Side-chain swaps in a minibinder for a Saprospiraceae fibronectin type III domain-containing protein

The starting design is an 82-residue helical minibinder set against the strands and loops of a fibronectin type III domain-containing protein from a Saprospiraceae bacterium. All structures and binding changes here come from computer modelling, and none has been measured.

Target: MKQFIIILLCSMHLNAWSIDPPKNVTAVEVTTTTALIIWDEVDQYCNYLLRYRIRISPGVYAEWEPWQNYNGGQFNSHLFENLEPATFYQYEIFTSIRKENSQIVTNWFETK

Starting design: DEQDEEEEERDAQEFLRLFHDLFQAIQGNNSAQQRALNRAFKAKAQALLQRIRAATGDRGARRQITRELRELYEEYLRAVAQ

Predicted starting complex, target first:
Amino acid sequence: MKQFIIILLCSMHLNAWSIDPPKNVTAVEVTTTTALIIWDEVDQYCNYLLRYRIRISPGVYAEWEPWQNYNGGQFNSHLFENLEPATFYQYEIFTSIRKENSQIVTNWFETK
Amino acid sequence: DEQDEEEEERDAQEFLRLFHDLFQAIQGNNSAQQRALNRAFKAKAQALLQRIRAATGDRGARRQITRELRELYEEYLRAVAQ
Repeated sequence: MKQFIIILLCSMHLNAWSIDPPKNVTAVEVTTTTALIIWDEVDQYCNYLLRYRIRISPGVYAEWEPWQNYNGGQFNSHLFENLEPATFYQYEIFTSIRKENSQIVTNWFETK
Repeated sequence: DEQDEEEEERDAQEFLRLFHDLFQAIQGNNSAQQRALNRAFKAKAQALLQRIRAATGDRGARRQITRELRELYEEYLRAVAQ
């Protein structure tokens, strides 16, 4: 079983040439009107695209705000501003290099 | 109480504004000569972010860390200005 797992992990690394999504994406220092999104730093210049929307109720969402294109090869954070207090937000982020996009990471936060 | 929560909110927003402003200034400064400077200041700011996150509930420490970030931002602006 351990040998089979090692072979499987090696097979997954053969596909490592595809773009990895941002890792450990989370919201920190959330206030009534702001949220700082952070993720792991990478050694490669890339763009990050982020967007957010309000969750009105479970399963019901406002329209997405437009994608924000962030050339963040040296940067691993983004500040959402002008948010509504006491409001649940969903956000999405992915990495983009030369027209190739990673999988989308989805997460949530609630303003104070 | 409500006053304490409002002060904590203002303090957190000040830190986040300074952090954002510093990173925006670094992003706007793409000269090859200043890449090492920018990397050093980014690393220092990220260390301050880690410190303030570890200081949750300690308003004195969080205020001190915010002062350090303000000083760092002002130092950066001086380093890249005439």

Helix 1 of the binder runs from the target's Thr31 to Thr33 loop, across Leu36 and Leu79, to Phe75. Helix 2 lies alongside, touching the target's Val28 and the Gln74 to Asn76 loop. The binder's Arg17, Lys42 and Arg62 (on helix 3) form salt bridges with the target's Glu81, Glu41 and Glu29, respectively. Each variant is built on and compared with the baseline, meaning the best design so far.

1. Assuming the binder acquires Glu9Val/Arg53Met, the complex is predicted to be less stable. In the baseline, Glu9 on helix 1 hydrogen-bonds to the target's Thr32, including its backbone, and Arg53 on helix 2 rests against the target's Val28. The variant cannot be placed reliably, so its contacts are unknown. Valine has no polar side-chain group for those hydrogen bonds, which is a plausible cause, but the swaps are not separated.

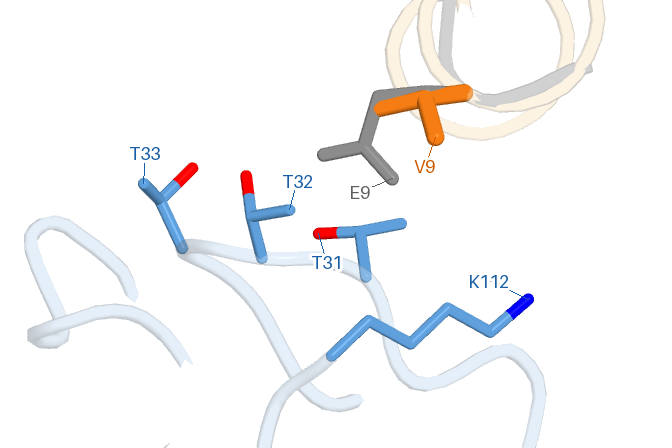
Glu9Val laid onto the earlier design's pose near the target's Thr31, Thr32 and Thr33, with the old side chain gray, the new one orange and target residues blue. Dashes in these pictures mark polar contacts in a single prediction; some don't hold up in repeat predictions, and the text doesn't count them.

2. If Leu49Phe/Arg62Ile is introduced, the predicted verdict for binding is impairment. Leu49 on helix 2 touches the target's Leu36, and Arg62 pairs with the target's Glu29. Again the model finds no dependable arrangement. Isoleucine removes the charge pairing and phenylalanine may crowd the strand surface, so either could be responsible.

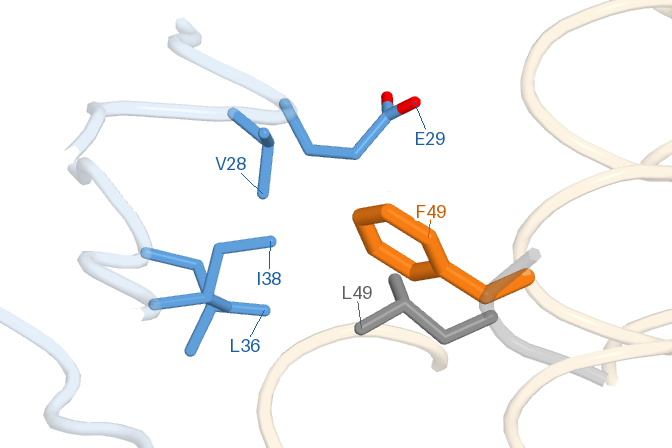
Leu49Phe beside the target's Val28, Glu29, Leu36 and Ile38.

3. The Gln27Ala variant's predicted affinity for the target increases. Both side chains at this helix 1 position touch the target's Phe75, so a methyl group is enough for that contact. The binder's Glu9 also gains a hydrogen bond to the target's Thr31, and its Phe23 meets the target's Ser77. Removing a long polar side chain from beside an aromatic ring may let the helix settle better. This becomes the baseline.

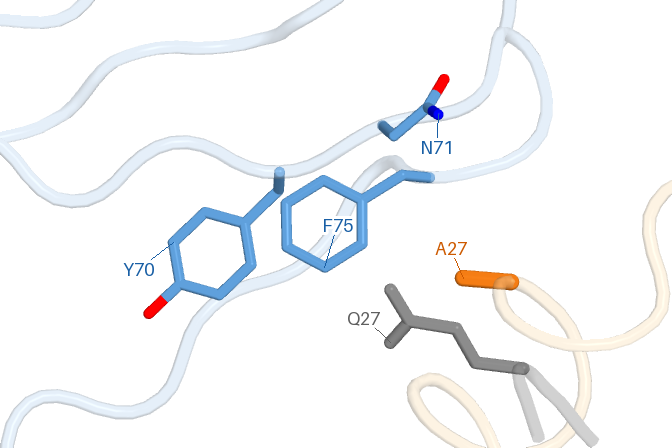
Gln27Ala with the target's Tyr70, Asn71 and Phe75.

4. The Phe19Leu/Lys42Gly variant should, by the model, bind far less tightly than the baseline. Phe19 on helix 1 lies against the target's Leu36, while Lys42 on helix 2 bridges to the target's Glu41 and hydrogen-bonds to its Gln74 backbone and Asn76. No trustworthy complex emerges. Glycine gives up those side-chain interactions and tends to destabilize helices, though the smaller residue at position 19 may contribute too.

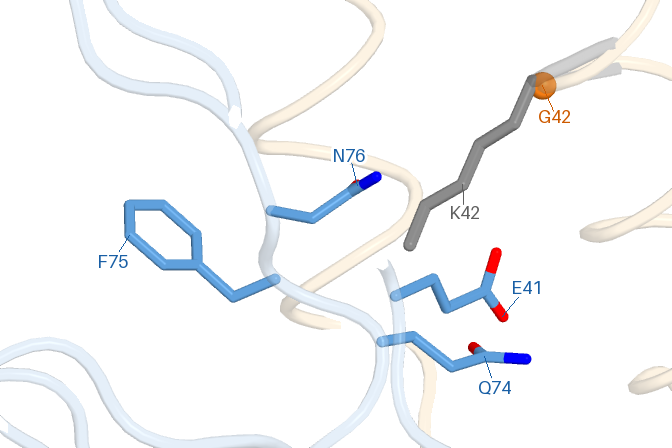
Lys42Gly laid onto the earlier design's pose, near the target's Glu41, Gln74, Phe75 and Asn76.

5. Ile26Ala/Asn38Tyr, when placed in the baseline, shifts predicted binding sharply for the worse. Ile26 on helix 1 only grazes the target's Gln74, whereas Asn38 on helix 2 sits against it and forms a hydrogen bond. The variant's position on the target is unresolved. Tyrosine may be too bulky for that polar spot, or trimming the isoleucine may loosen the binder's own packing.

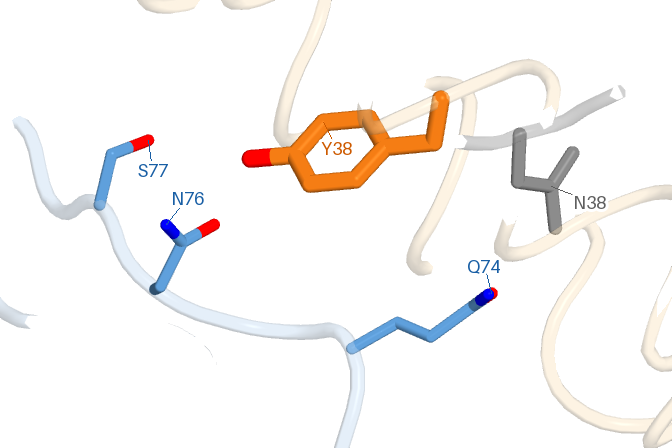
Asn38Tyr laid onto the earlier design's pose, near the target's Gln74, Asn76 and Ser77.

6. Assuming the binder acquires Leu16Val/Gln24Tyr, the modelled complex is more stable. Both positions are on helix 1. Val16 keeps leucine's contacts with the target's Glu29 and Leu36 and also reaches Leu79. Tyr24 nestles against the target's Tyr70 and Phe75, which glutamine only brushed, and an aromatic ring suits those aromatic neighbours. The contacts gained with Gln27Ala disappear, as does the hydrogen bond from the binder's Lys42 to the target's Asn76. This comparison cannot divide the credit, and both swaps carry forward.

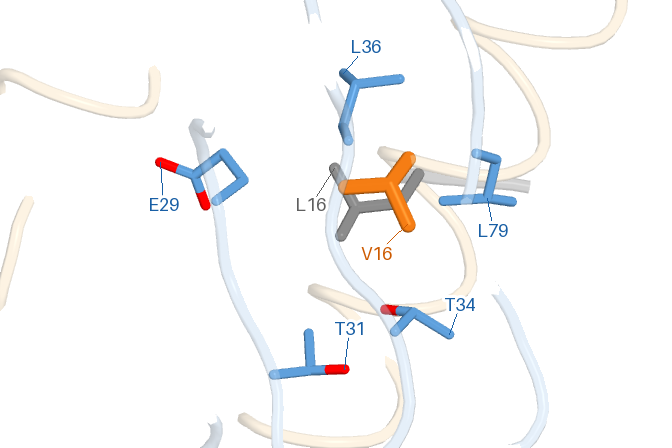
Leu16Val among the target's Glu29, Thr31, Thr34, Leu36 and Leu79.

7. If Phe23Ser/Arg62Tyr is introduced, the model's verdict is severe impairment. Phe23 on helix 1 only skims the target's Phe75, Asn76 and Ser77, and Arg62 still pairs with the target's Glu29. The variant yields no reliable binding geometry. Losing the salt bridge is a suspect again, but serine also removes a large ring that may support the binder's fold.

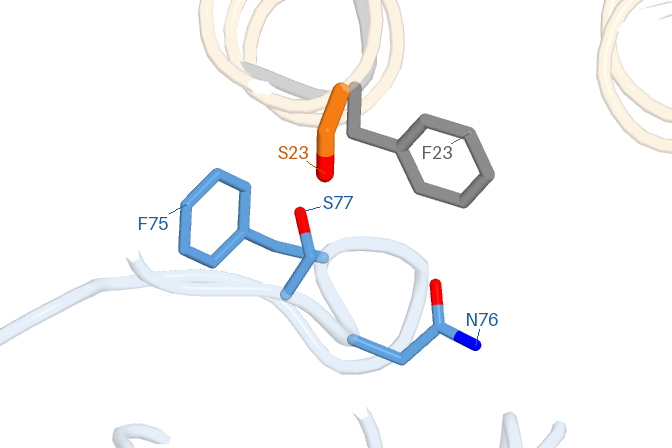
Phe23Ser laid onto the earlier design's pose, near the target's Phe75, Asn76 and Ser77.

8. The Glu9Ala/Arg35Lys variant's computed affinity drops steeply. Ala9 has no lasting contact with the target, where glutamate touched Thr31 and hydrogen-bonded to Thr32. On helix 2, Lys35 trades arginine's faint contact with the target's Gln74 for a salt bridge to its Asp43, and the binder's Asn30 gains a hydrogen bond to the target's Tyr45. Those additions do not rescue the variant. Releasing the threonine loop looks the likelier cause, although neither swap is tested alone.

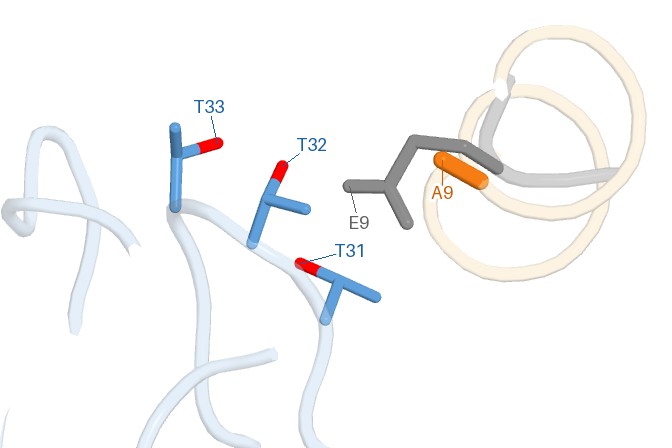
Glu9Ala facing the target's Thr31, Thr32 and Thr33.

9. The Gln13Val/Lys42Glu variant is expected to bind much less tightly than the baseline. Gln13 on helix 1 touches the target's Thr31 and hydrogen-bonds to its Thr33, while Lys42 pairs with its Glu41. The model cannot settle on a placement. Valine forfeits the hydrogen bond and glutamate would put like charges together, so both swaps have a plausible cost.

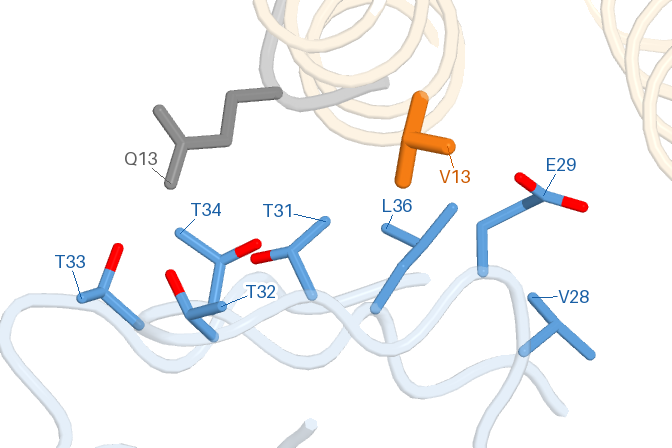
Gln13Val laid onto the earlier design's pose, near target residues including Thr31, Thr32, Thr33 and Thr34.

10. Glu9Asp, when placed in the baseline, shifts predicted binding favorably. Aspartate keeps the same contacts with the target's Thr31 and Thr32, hydrogen bonds included, so the contacts alone do not explain the gain. Perhaps the shorter side chain presents its carboxylate with less flexibility to lose on binding. Asp9 joins the baseline.

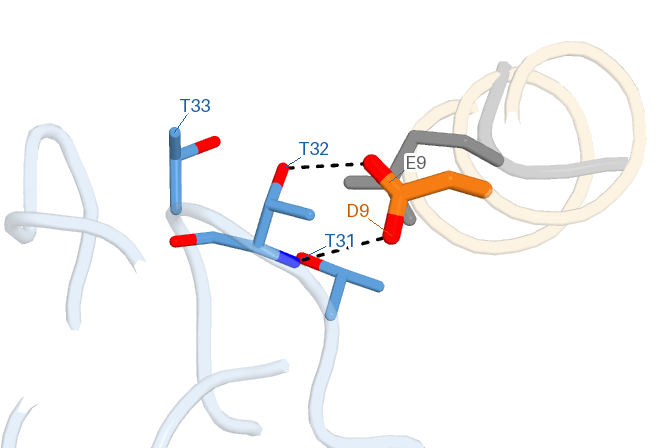
Glu9Asp beside the target's Thr31, Thr32 and Thr33.

11. Assuming the binder acquires Gln46Tyr/Arg53Gln, the complex is predicted to be more stable. On helix 2, Tyr46 preserves the hydrogen bond to the target's Asn76, while Gln53 only brushes the target's Val28 and Glu29. The binder's Leu49 now meets Val28, its Arg17 reaches the target's Leu79, and its Phe23 moves from the target's Phe75 to Asn76. The gain may come from this wider repacking and cannot be assigned to either swap. Both are kept.

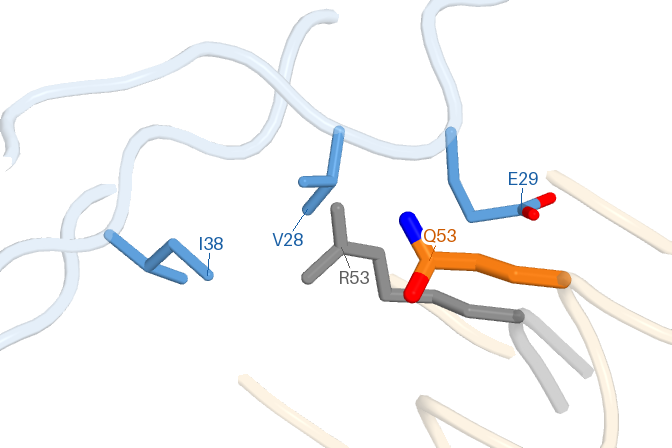
Arg53Gln near the target's Val28, Glu29 and Ile38.

12. If Ile52Met is introduced, the predicted verdict is essentially no change. Ile52 on helix 2 rests against the target's Glu29, and methionine makes only marginal contact there. The closeness of that contact seems to matter little, at least between these similarly sized hydrophobic residues. The baseline keeps isoleucine.

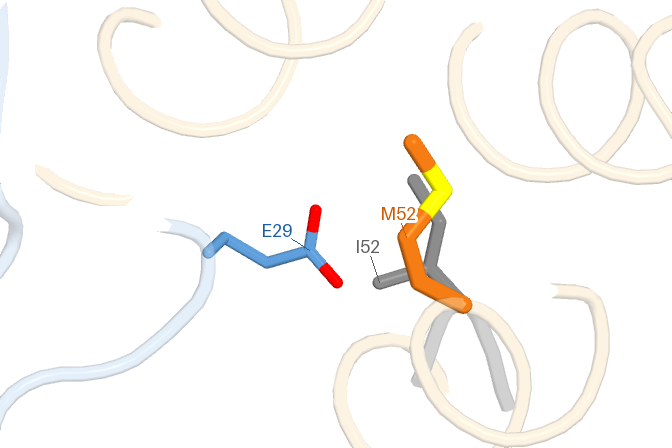
Ile52Met next to the target's Glu29.

13. The Ala12His variant's modelled affinity decreases greatly. Ala12 on helix 1 hardly reaches the target's Glu29 and Thr31, whereas histidine presses against both and hydrogen-bonds to Glu29, including its backbone. The binder's Leu49 gains contact with Glu29 too. However, its Gln13, Arg17 and Tyr24 lose contact with the target's Thr34, Leu79 and Tyr70, respectively. The larger side chain probably props helix 1 away from the surface, a reminder that new local hydrogen bonds can come at a cost elsewhere.

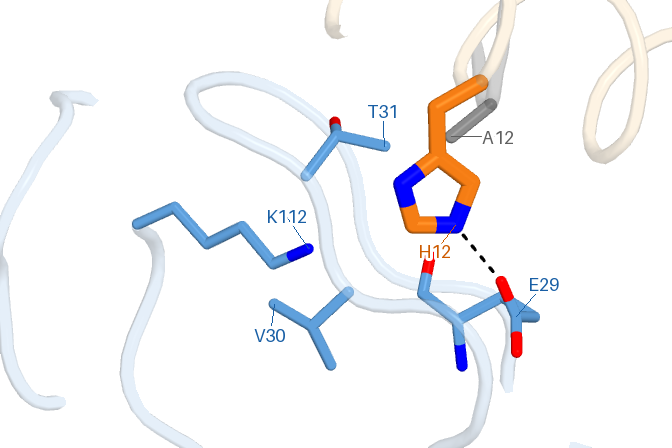
Ala12His with the target's Glu29, Val30 and Thr31.

14. The Val16Leu variant should, in the model, bind far less tightly than the baseline. Restoring leucine keeps the contacts with the target's Glu29 and Leu36 but loses Leu79, and the binder's Ile52 comes away from Glu29. This isolates position 16 and shows that valine is preferred in the present design. Its compact shape probably lets the helix sit more snugly on the strands.

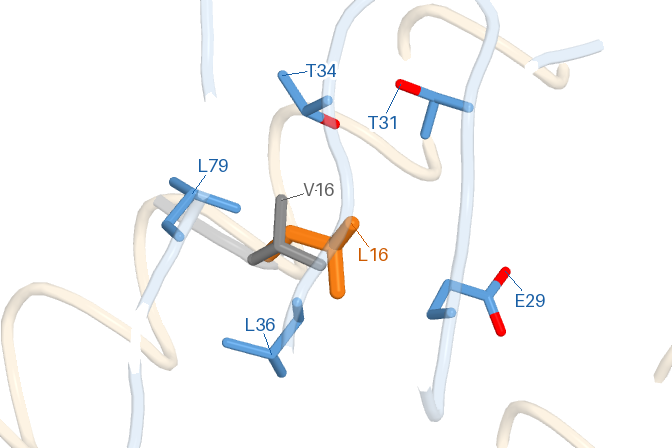
Val16Leu among the target's Glu29, Thr31, Thr34, Leu36 and Leu79.

15. Phe19Tyr, when placed in the baseline, leaves predicted binding about where it was. The ring still touches the target's Leu36 and now also reaches its Ser77. The binder's Leu49 gains the target's Leu36 and Ile38, and its Gln53 sits closer to Val28. Meanwhile its Arg17 loses the target's Leu79, and its Phe23 and Lys42 lose Asn76. These changes appear to cancel, and phenylalanine stays.

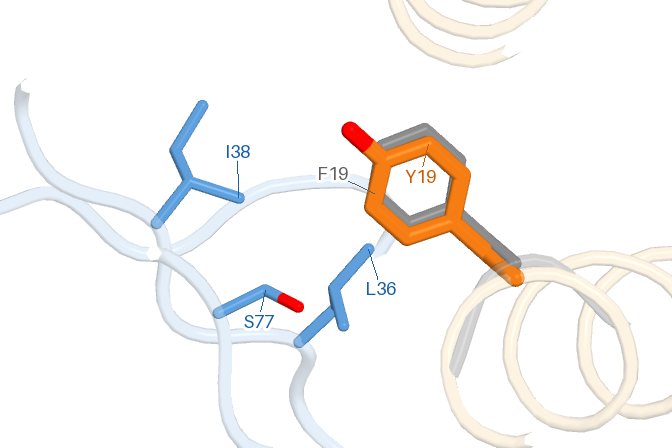
Phe19Tyr near the target's Leu36, Ile38 and Ser77.

16. Assuming the binder acquires Lys42His, the modelled complex is about as stable as before. Histidine keeps the hydrogen bond to the target's Asn76 but gives up the Glu41 salt bridge and the bond to the Gln74 backbone. The binder's Phe23 regains the target's Phe75 and its Leu49 gains Leu36 and Ile38, while its Arg17 loses Leu79. The salt bridge thus seems dispensable here, possibly because the new packing compensates. Lysine remains in the baseline.

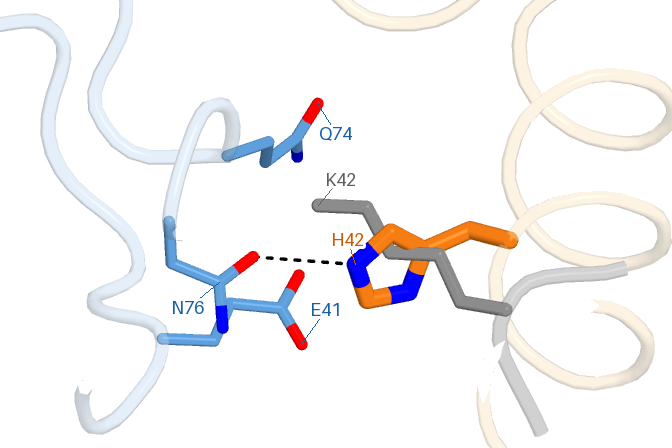
Lys42His with the target's Glu41, Gln74 and Asn76.

17. If Lys42Phe/Arg62Phe is introduced, the predicted verdict is heavy impairment. The baseline's salt bridges to the target's Glu41 and Glu29 both become impossible, and no credible complex is found. Since histidine manages without the first bridge, suspicion falls on losing Arg62, on losing hydrogen bonding at position 42, or on both.

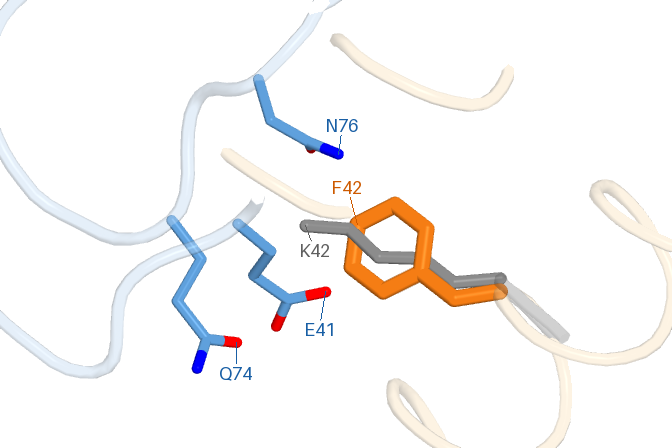
Lys42Phe laid onto the earlier design's pose, near the target's Glu41, Gln74 and Asn76.

The best design overall is variant 11, which differs from the start by Glu9Asp/Leu16Val/Gln24Tyr/Gln27Ala/Gln46Tyr/Arg53Gln. It is predicted to bind far better than the starting design, and its interface is modelled with confidence.

Final design: DEQDEEEEDRDAQEFVRLFHDLFYAIAGNNSAQQRALNRAFKAKAYALLQRIQAATGDRGARRQITRELRELYEEYLRAVAQ

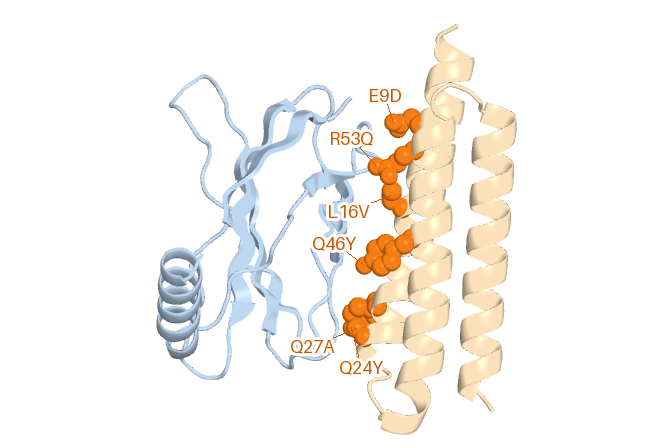
The whole final complex, with the target pale blue, the binder pale orange and the side chains that differ from the start as orange spheres.

For this target, the predictions favor a closely seated helix 1. The clearest preferences, each tested alone, are aspartate at binder position 9 to hydrogen-bond with the target's Thr32, alanine at 12, valine at 16 over the target's Leu36 and Leu79, and alanine at 27 beside its Phe75. Position 19 accepts phenylalanine or tyrosine, and 52 accepts isoleucine or methionine. Tyr24 against the target's Tyr70 and Phe75, and Tyr46 bonded to its Asn76, belong to favorable pairs of swaps.

The predictions also favor keeping polar partners for the target's polar residues: the binder's Gln13 for Thr33, lysine or histidine at 42 for Asn76, and Arg62 for Glu29. The Arg17 salt bridge to the target's Glu81 is present at both start and finish but is untested. The firmest things to avoid are histidine at 12 and leucine at 16, where extra bulk appears to unseat the helix. Nonpolar residues at 9 or 13, glycine, glutamate or phenylalanine at 42, and the replacements tried for Arg62 all accompany weaker predicted binding, though only in paired swaps.